# Fitting a nanobody to a charged face of a helix-turn-helix domain

This site on a helix-turn-helix domain protein from Planctomycetota posed a mixed chemical problem. Arginines, a lysine and several carboxylates lay among leucines and a phenylalanine, mostly on helices. A binder had to cover the nonpolar groups while leaving the charged ones with either a partner or access to water.

Target sequence: MSQPPLLLTVGEIARRLDTKVHRIEYIIRSRHIEATGWAGHARVFSEANFDHIASELKRIDEERSATHSQLSTRKEVTR

Starting nanobody (VHH): DVQLQASGGGSVQAGGSLRLSCVASQNIPSKLPMGWYRQVPGSQRERVALITSDVTFYAGSVEGRFTISRDNAKNSIYLQMNNLKPEDSAVYYCRADYRYEYWGQGTQVTVSS

Backbone model:
């Protein structure tokens, strides 16, 4: 049994991932993710697009954590 | 309309474990994100964990100690909470976001030092 297809706007993606729209727009642009179609003037994205965007958001968050860890270690040595 | 029922809260000593459950009243698409949030009186509700079909997200304060999981056959998500700290004491809520934002009623977690 298949699930009904989900087509999502950028705003809906951001809401479902509990993050800011500009973060979703950055990922779409930088990873060259193409909209599945249009609902009026709004781009819509498939479940596969959503999964890709979620994975990229996760990767970005992991990179930020690794960077902060390195900086914190350095700062604690001097004083 | 979707109703979410959270359970599994209780009182434990610091270092203990609890497992929260959240059951949806009807089938939710298997890729629909669901999550756990917590709130201490007088503060805003904060995200603890979020699960999609492929990835999980955690608040930094709980990473390595908490694990969110999903059982689509039971329309449920879970939160395994290990090495609990007094700072984890809060009312925990589950959330689903389909056409509207749906919240369960809370379940209280209390961690004593």

Nothing here was measured: the structures were modelled, and every effect reflects how a structure prediction rated the interface. Numbering runs sequentially along each chain and follows no antibody scheme. Mutations always refer to the nanobody, and each candidate was compared with its parent, the best design up to that point.

## The CDR1 and CDR2 contacts

The first candidate was K31→I + T56→K + Y98→E. In the starting design, K31 in CDR1 rested against target E47, while T56 in CDR2 and Y98 in CDR3 hydrogen-bonded through their backbones to target K58 and R16, respectively. The combination was predicted to be deleterious. It could not be placed reliably on the target, and with three charges altered at once, no single mutation could be blamed.

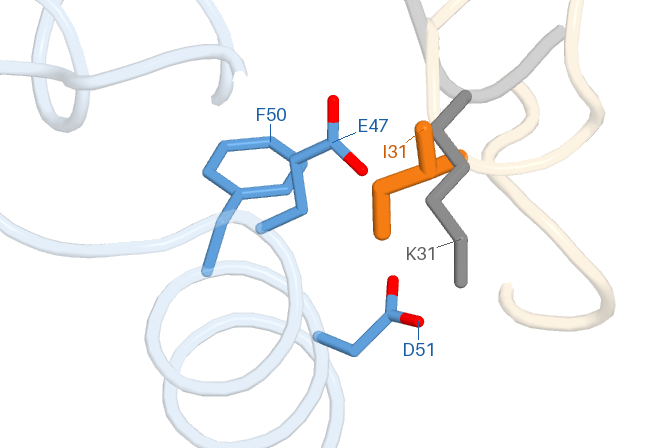
K31→I near target E47, F50 and D51, with the old side chain in gray, the new one in orange and target residues in blue. In every panel, a dashed line is a polar contact in that particular model; only those that persist from model to model count as bonds in the text.

L32→V + F57→L shrank two hydrophobic side chains. L32 had contacted target R16, and F57 had lain against target L57 and K58. This candidate underperformed in silico, with no dependable binding mode. Leucine may have covered the target's leucine and the aliphatic stem of its lysine less well than a flat ring, though the valine could also have contributed.

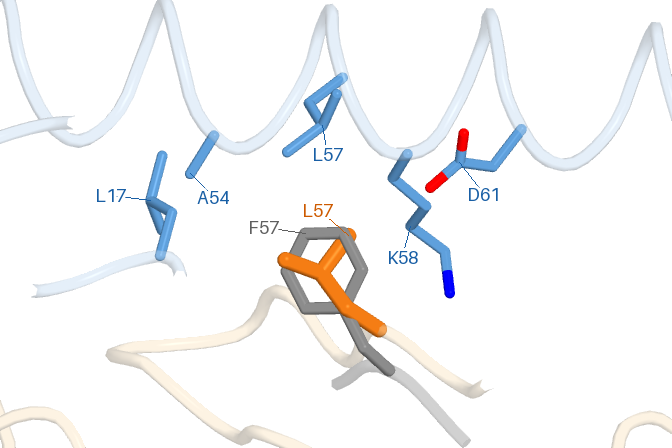
F57→L with target L17, A54, L57, K58 and D61.

Next came S30→P + F57→H, pairing a CDR1 serine that had no steady target contact with the same phenylalanine beside target L57 and K58. The result was a poorer predicted binder whose position remained uncertain. Histidine kept a ring but made it smaller and more polar, plausibly a bad match for that patch. Proline might also have distorted CDR1.

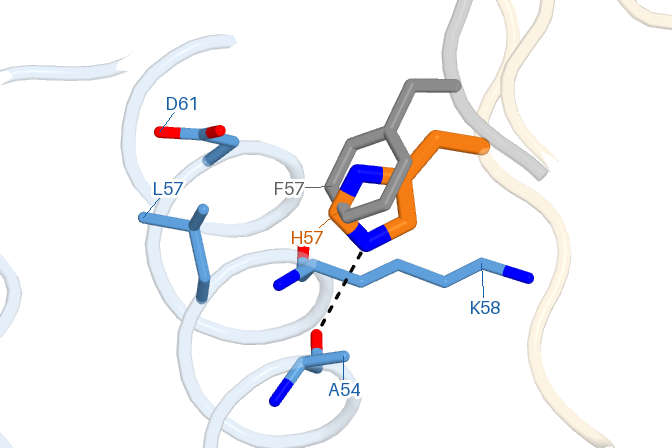
F57→H beside target A54, L57, K58 and D61.

## CDR3 and the target's arginine pair

D97→A + Y98→E moved an acidic group one step along CDR3. D97 had lain against target R15 and R16 and formed a salt bridge with R15, while the backbone of Y98 bonded to target R16. The pair came out ahead in the prediction and became the parent.

A97 only grazed the arginines, the backbone of E98 bonded to target R15, and nanobody K31 lost its contact with target E47. The original salt bridge was evidently dispensable. A smaller residue at 97 may have let the loop settle more comfortably, but neither mutation was tested alone.

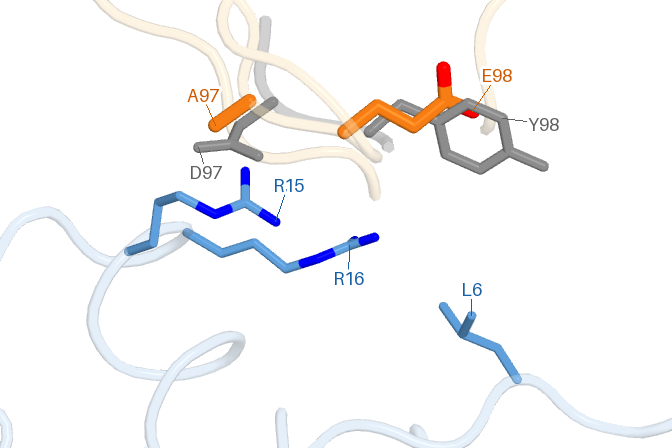
D97→A + Y98→E near target L6, R15 and R16.

In V55→E + F57→W + E98→W, the residues replaced were a valine touching target S55 and K58, the phenylalanine on target L57 and K58, and the glutamate whose backbone bonded to target R15. This candidate was predicted to bind much worse, and no convincing complex emerged. Although glutamate could in principle have paired with the target lysine, it removed a nonpolar contact, and the two tryptophans may have been too bulky.

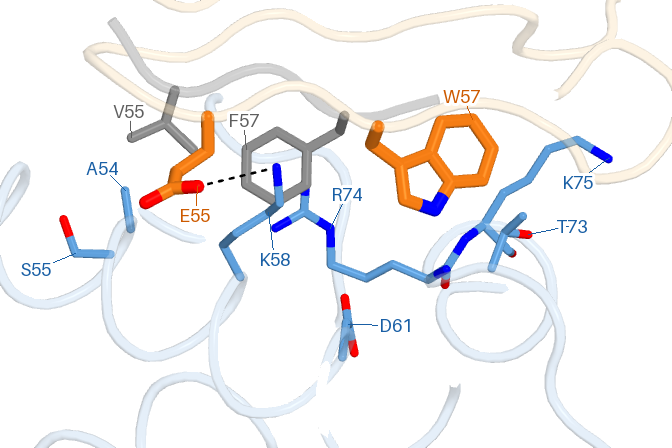
V55→E + F57→W with target residues including A54, S55, K58 and D61.

The following candidate carried S53→G + R95→T + Y100→E. S53 and Y100 had only brushed target D51 and R15, respectively, whereas R95 hydrogen-bonded to the backbone of target R15. The set proved strongly deleterious in the prediction and left the docking unresolved. Threonine was probably too short to replace the arginine's bond, which made it a reasonable but unproven suspect.

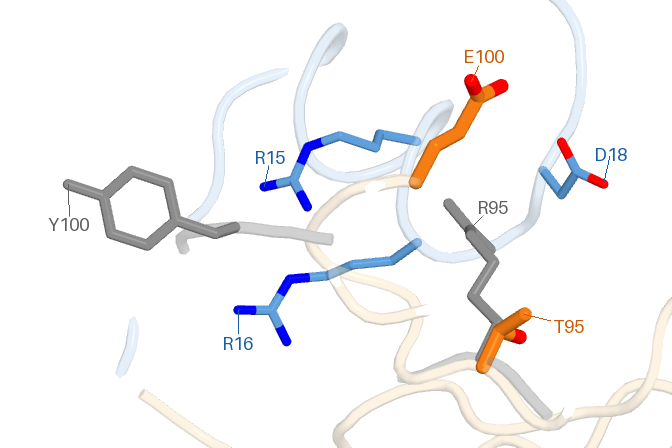
R95→T + Y100→E, overlaid on the parent's pose, near target R15, R16 and D18.

T52→V + E98→G + E101→D touched both CDR2 and CDR3. T52 had sat against target F50, the backbone of E98 bonded to target R15, and E101 made only glancing contact with that arginine. This candidate outperformed its parent in silico and replaced it.

V52 contacted target L17 as well as F50, the backbone of G98 bonded to both target R15 and R16, and D101 formed a salt bridge with target R15. Framework R47 gained a hydrogen bond to the backbone of target D18, although nanobody R95 now lay near the like charge of target R15. Each mutation had a plausible benefit: valine traded a hydroxyl for a methyl beside nonpolar residues, glycine freed the backbone, and aspartate repositioned a carboxylate. Their shares could not be separated.

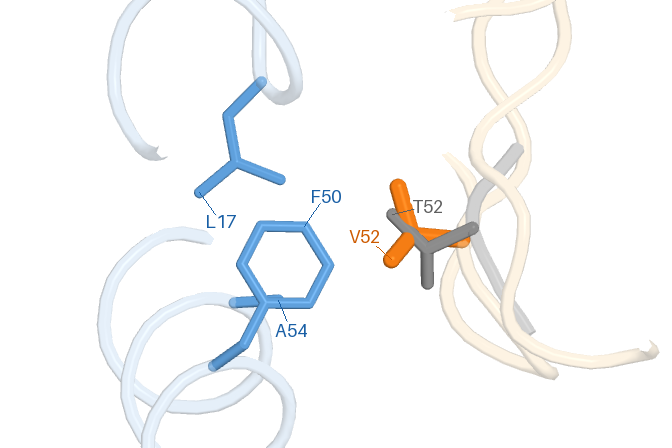
T52→V beside target L17, F50 and A54.

## The nonpolar patch and the CDR2 edge

P33→L was tested alone, at a CDR1 proline nestled against target R16 and F50. It came out far behind in the prediction, with no trustworthy placement. Leucine was also hydrophobic, so the likely explanation was shape: the compact proline ring fitted between those side chains and may have held the loop in position.

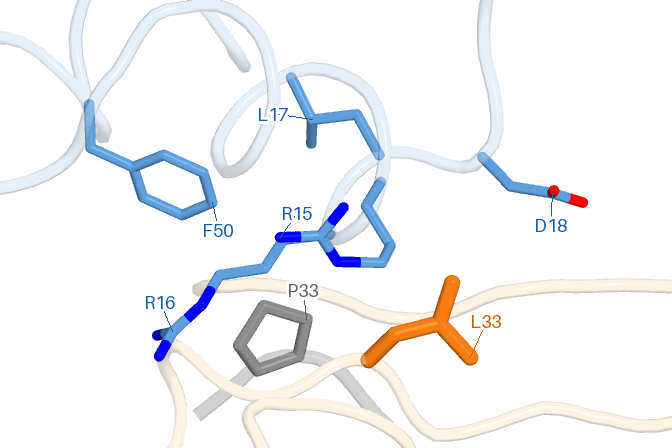
P33→L among target R15, R16, L17, D18 and F50.

T56→K, also on its own, changed a residue whose backbone hydrogen-bonded to target K58. The mutation was predicted to be neutral, and the parent was kept. Nanobody K56 made the same bond. A main-chain contact could presumably tolerate a different side chain, even one carrying the same charge as its partner.

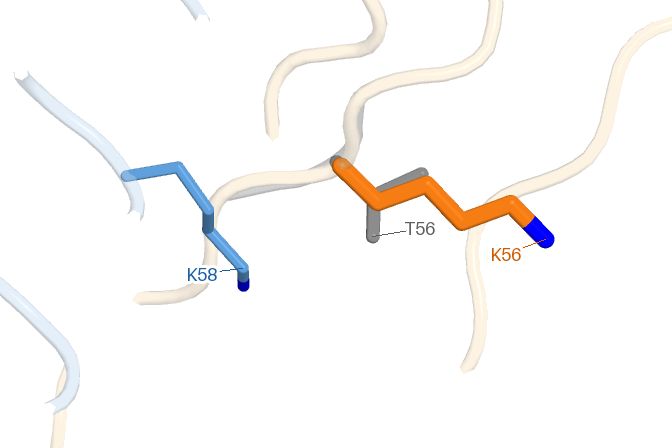
T56→K next to target K58.

F57→L + G98→R + D101→L replaced the ring on target L57 and K58, the glycine bonded to target R15 and R16, and the aspartate paired with R15. This was a far poorer predicted binder, for which the model found no reliable arrangement. Removing an acid and adding an arginine beside the target's own arginines probably caused repulsion, on top of any cost from losing the ring.

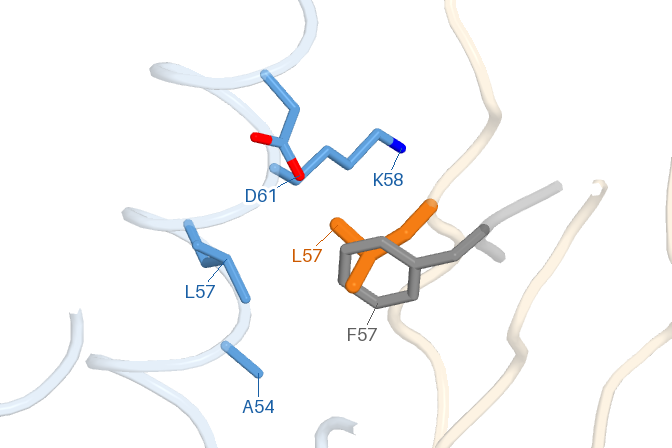
F57→L near target A54, L57, K58 and D61.

The single mutation S53→F put an aromatic ring where a serine had been in marginal contact with target D51. It underperformed in silico. F53 did lie against target D51, but the extra contact brought no benefit, probably because a nonpolar ring shielded the carboxylate from water without offering a hydrogen bond.

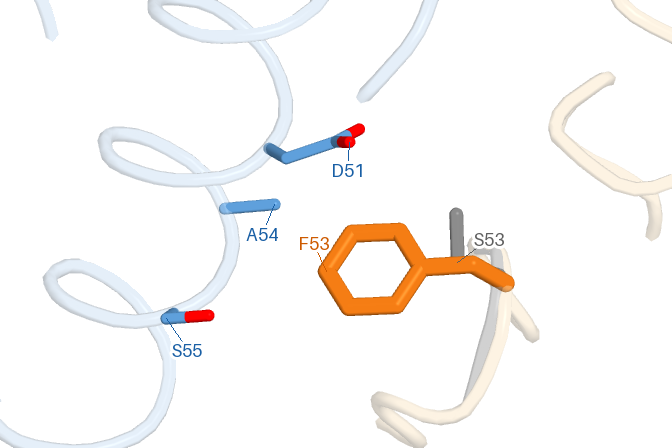
S53→F with target D51, A54 and S55.

Another candidate combined L50→W + T56→E + D101→Y. Nanobody L50 had touched target L17, T56 made its backbone bond to target K58, and D101 paired with target R15. Predicted binding was much worse, and the complex was poorly defined. Tyrosine could not keep the salt bridge, and tryptophan may have crowded the target leucine. Any attraction between the new glutamate and target K58 did not compensate.

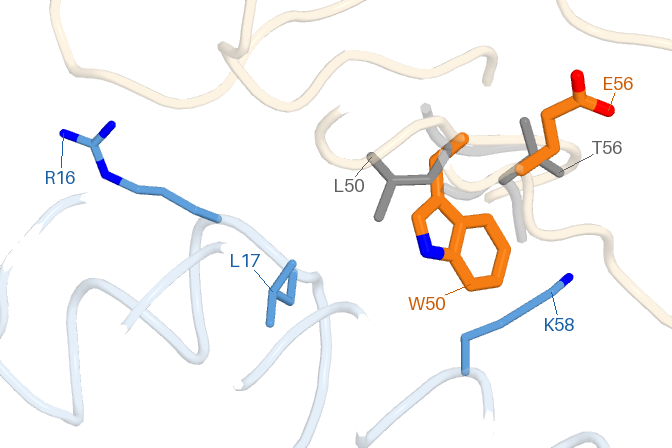
L50→W + T56→E, superimposed on the parent's pose, with target R16, L17 and K58.

## CDR1 beside the target's acidic residues

K31→D + L32→T + D101→G started from a parent in which K31 lay against target D51 and formed a salt bridge with it. L32 no longer had a steady contact, and D101 was paired with target R15. The candidate fell far behind in the prediction and had no settled orientation. Aspartate at 31 would have faced target E47 and D51, while glycine at 101 removed a charge partner, so unfavorable electrostatics was a likely cause.

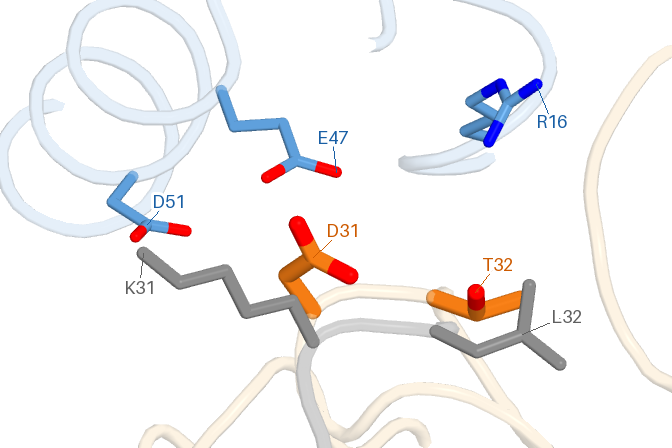
K31→D + L32→T, laid over the parent's pose, near target R16, E47 and D51.

K31→I was then tried alone, replacing the lysine paired with target D51. It was predicted to be beneficial and was carried forward. I31 rested against target E47 and F50. Elsewhere, S53 regained a hydrogen bond to target D51, R95 added one to the backbone of target R16, and V52 lost contact with target L17.

Covering the target phenylalanine and allowing these small rearrangements was apparently worth more than an exposed salt bridge. The same mutation had been part of the unsuccessful first candidate, so its companions or the different parent had presumably masked its value.

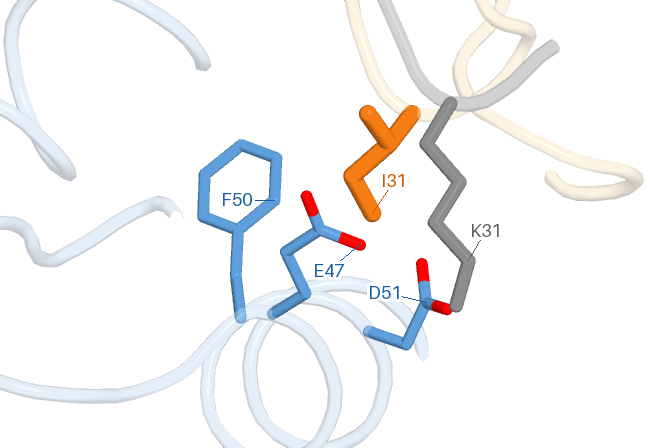
K31→I beside target E47, F50 and D51.

I31→L + S53→N + F57→R altered the isoleucine on target E47 and F50, the serine bonded to target D51, and the phenylalanine on target L57 and K58. The trio underperformed badly in silico, and no credible pose was found. The first two mutations were fairly conservative, but arginine put a positive charge beside the target's lysine and leucine. That was the most obvious mismatch, though it was not isolated.

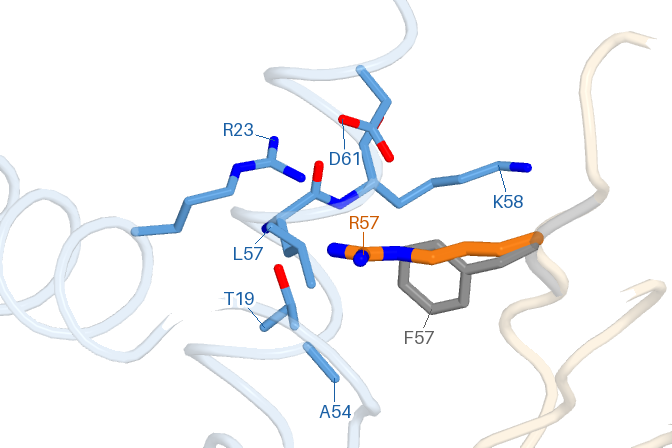
F57→R, modelled onto the parent's pose, with target residues including A54, L57, K58 and D61.

## Around target R15, R16 and L17

R95→I + R99→N + D101→E was confined to CDR3. R95 had bonded to the backbone of target R15 and R16, R99 used its own backbone to bond to target R15, and D101 supplied the salt bridge. The candidate was predicted to be highly deleterious and could not be docked with confidence. Isoleucine would have relieved the like-charge proximity of nanobody R95 and target R15, but it had no side-chain donors to preserve the hydrogen bonds, which may have mattered more.

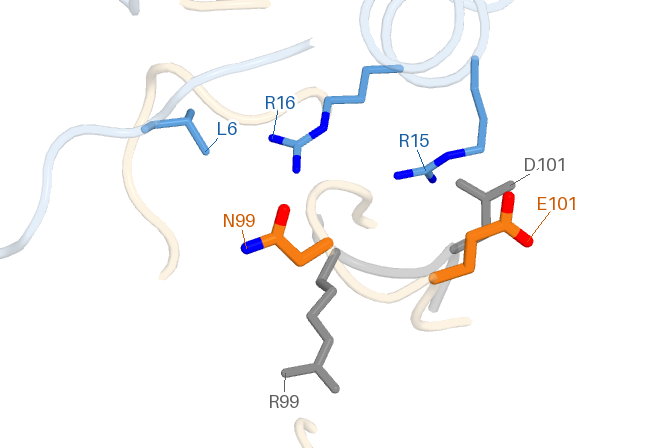
D101→E + R99→N, overlaid on the parent's pose, near target L6, R15 and R16.

D101→E by itself lengthened the acid paired with target R15 by one methylene, restoring the starting residue. It was predicted to bind worse. E101 still formed the salt bridge, so the contacts alone did not explain the drop. The shorter, less flexible aspartate may have held the charge in a better position.

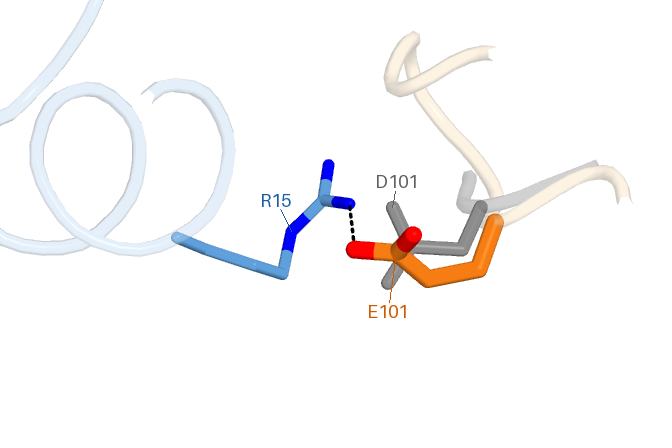
D101→E next to target R15.

L50→F + Y100→F changed the leucine against target L17 and a tyrosine that only skimmed target R15. The pair came out behind in the prediction. Both phenylalanines kept their predecessors' contacts, but nanobody R95 lost its bond to the backbone of target R16. Either the larger residue at 50 or the missing hydroxyl at 100 could have shifted the fit.

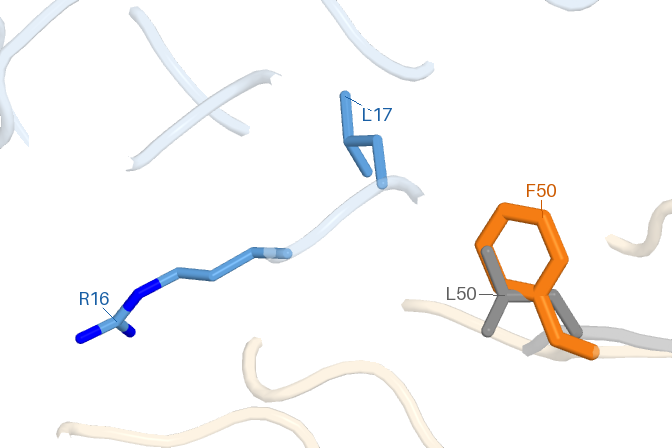
Nanobody L50→F beside target R16 and L17.

I31→Y + T56→D + A97→Y replaced the isoleucine on target E47 and F50, the threonine bonded to target K58, and an alanine that by now sat against target R16. It was a much poorer predicted binder, without a reliable pose. Tyrosines may have overfilled the spaces at 31 and 97, although a contribution from the aspartate could not be excluded.

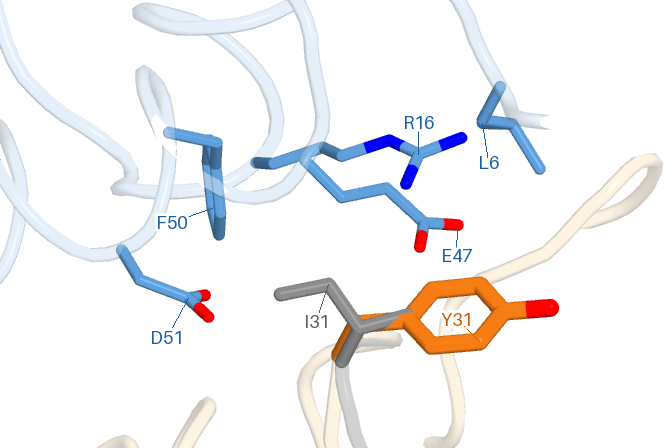
I31→Y with target L6, R16, E47, F50 and D51.

## What this target wants from a binder

The best design overall was the one produced by the lone K31→I mutation. Relative to the start it carried K31→I + T52→V + D97→A + Y98→G + E101→D. It was predicted to bind far better, with a confidently modelled interface.

Final sequence: DVQLQASGGGSVQAGGSLRLSCVASQNIPSILPMGWYRQVPGSQRERVALIVSDVTFYAGSVEGRFTISRDNAKNSIYLQMNNLKPEDSAVYYCRAAGRYDYWGQGTQVTVSS

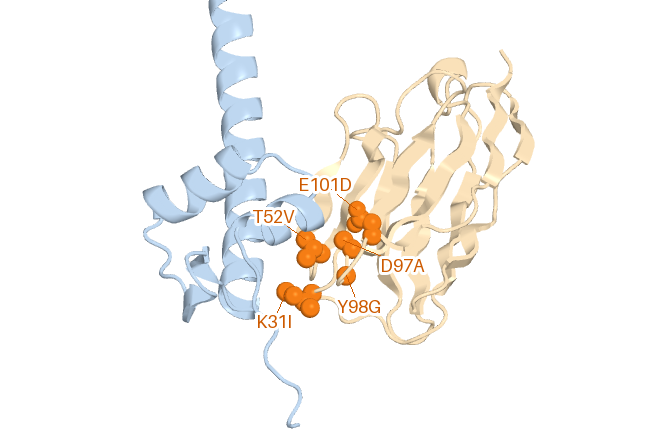
The whole final complex, with the target in pale blue, the nanobody in pale orange and side chains that differ from the start as orange spheres.

The predictions favored compact nonpolar side chains around target F50, supplied by nanobody I31, P33 and V52, with nanobody L50 against target L17. Nanobody F57 covered target L57 and K58, helped by V55 at the lysine. Every candidate replacing F57 did worse in silico, although all carried other mutations too.

At target R15 and R16, the favored arrangement was small residues at nanobody 97 and 98, backbone hydrogen bonds from 98 and 99, R95 reaching the target's main chain, and aspartate in preference to glutamate at 101. A small hydrogen-bonding serine at 53 suited target D51. Framework Y37 and R47, never mutated, bonded to target D18 and the backbone of target L17, respectively. Position 56 worked through its backbone and tolerated lysine.

The clearest things to avoid were leucine in place of P33 and phenylalanine at 53. Combinations that added large aromatics at close contacts, put like charges together, or removed R95 or the acid at 101 were also disfavored. Salt bridges had to be judged individually: the predictions favored designs that gave up those at 31 and 97 and kept the one at 101.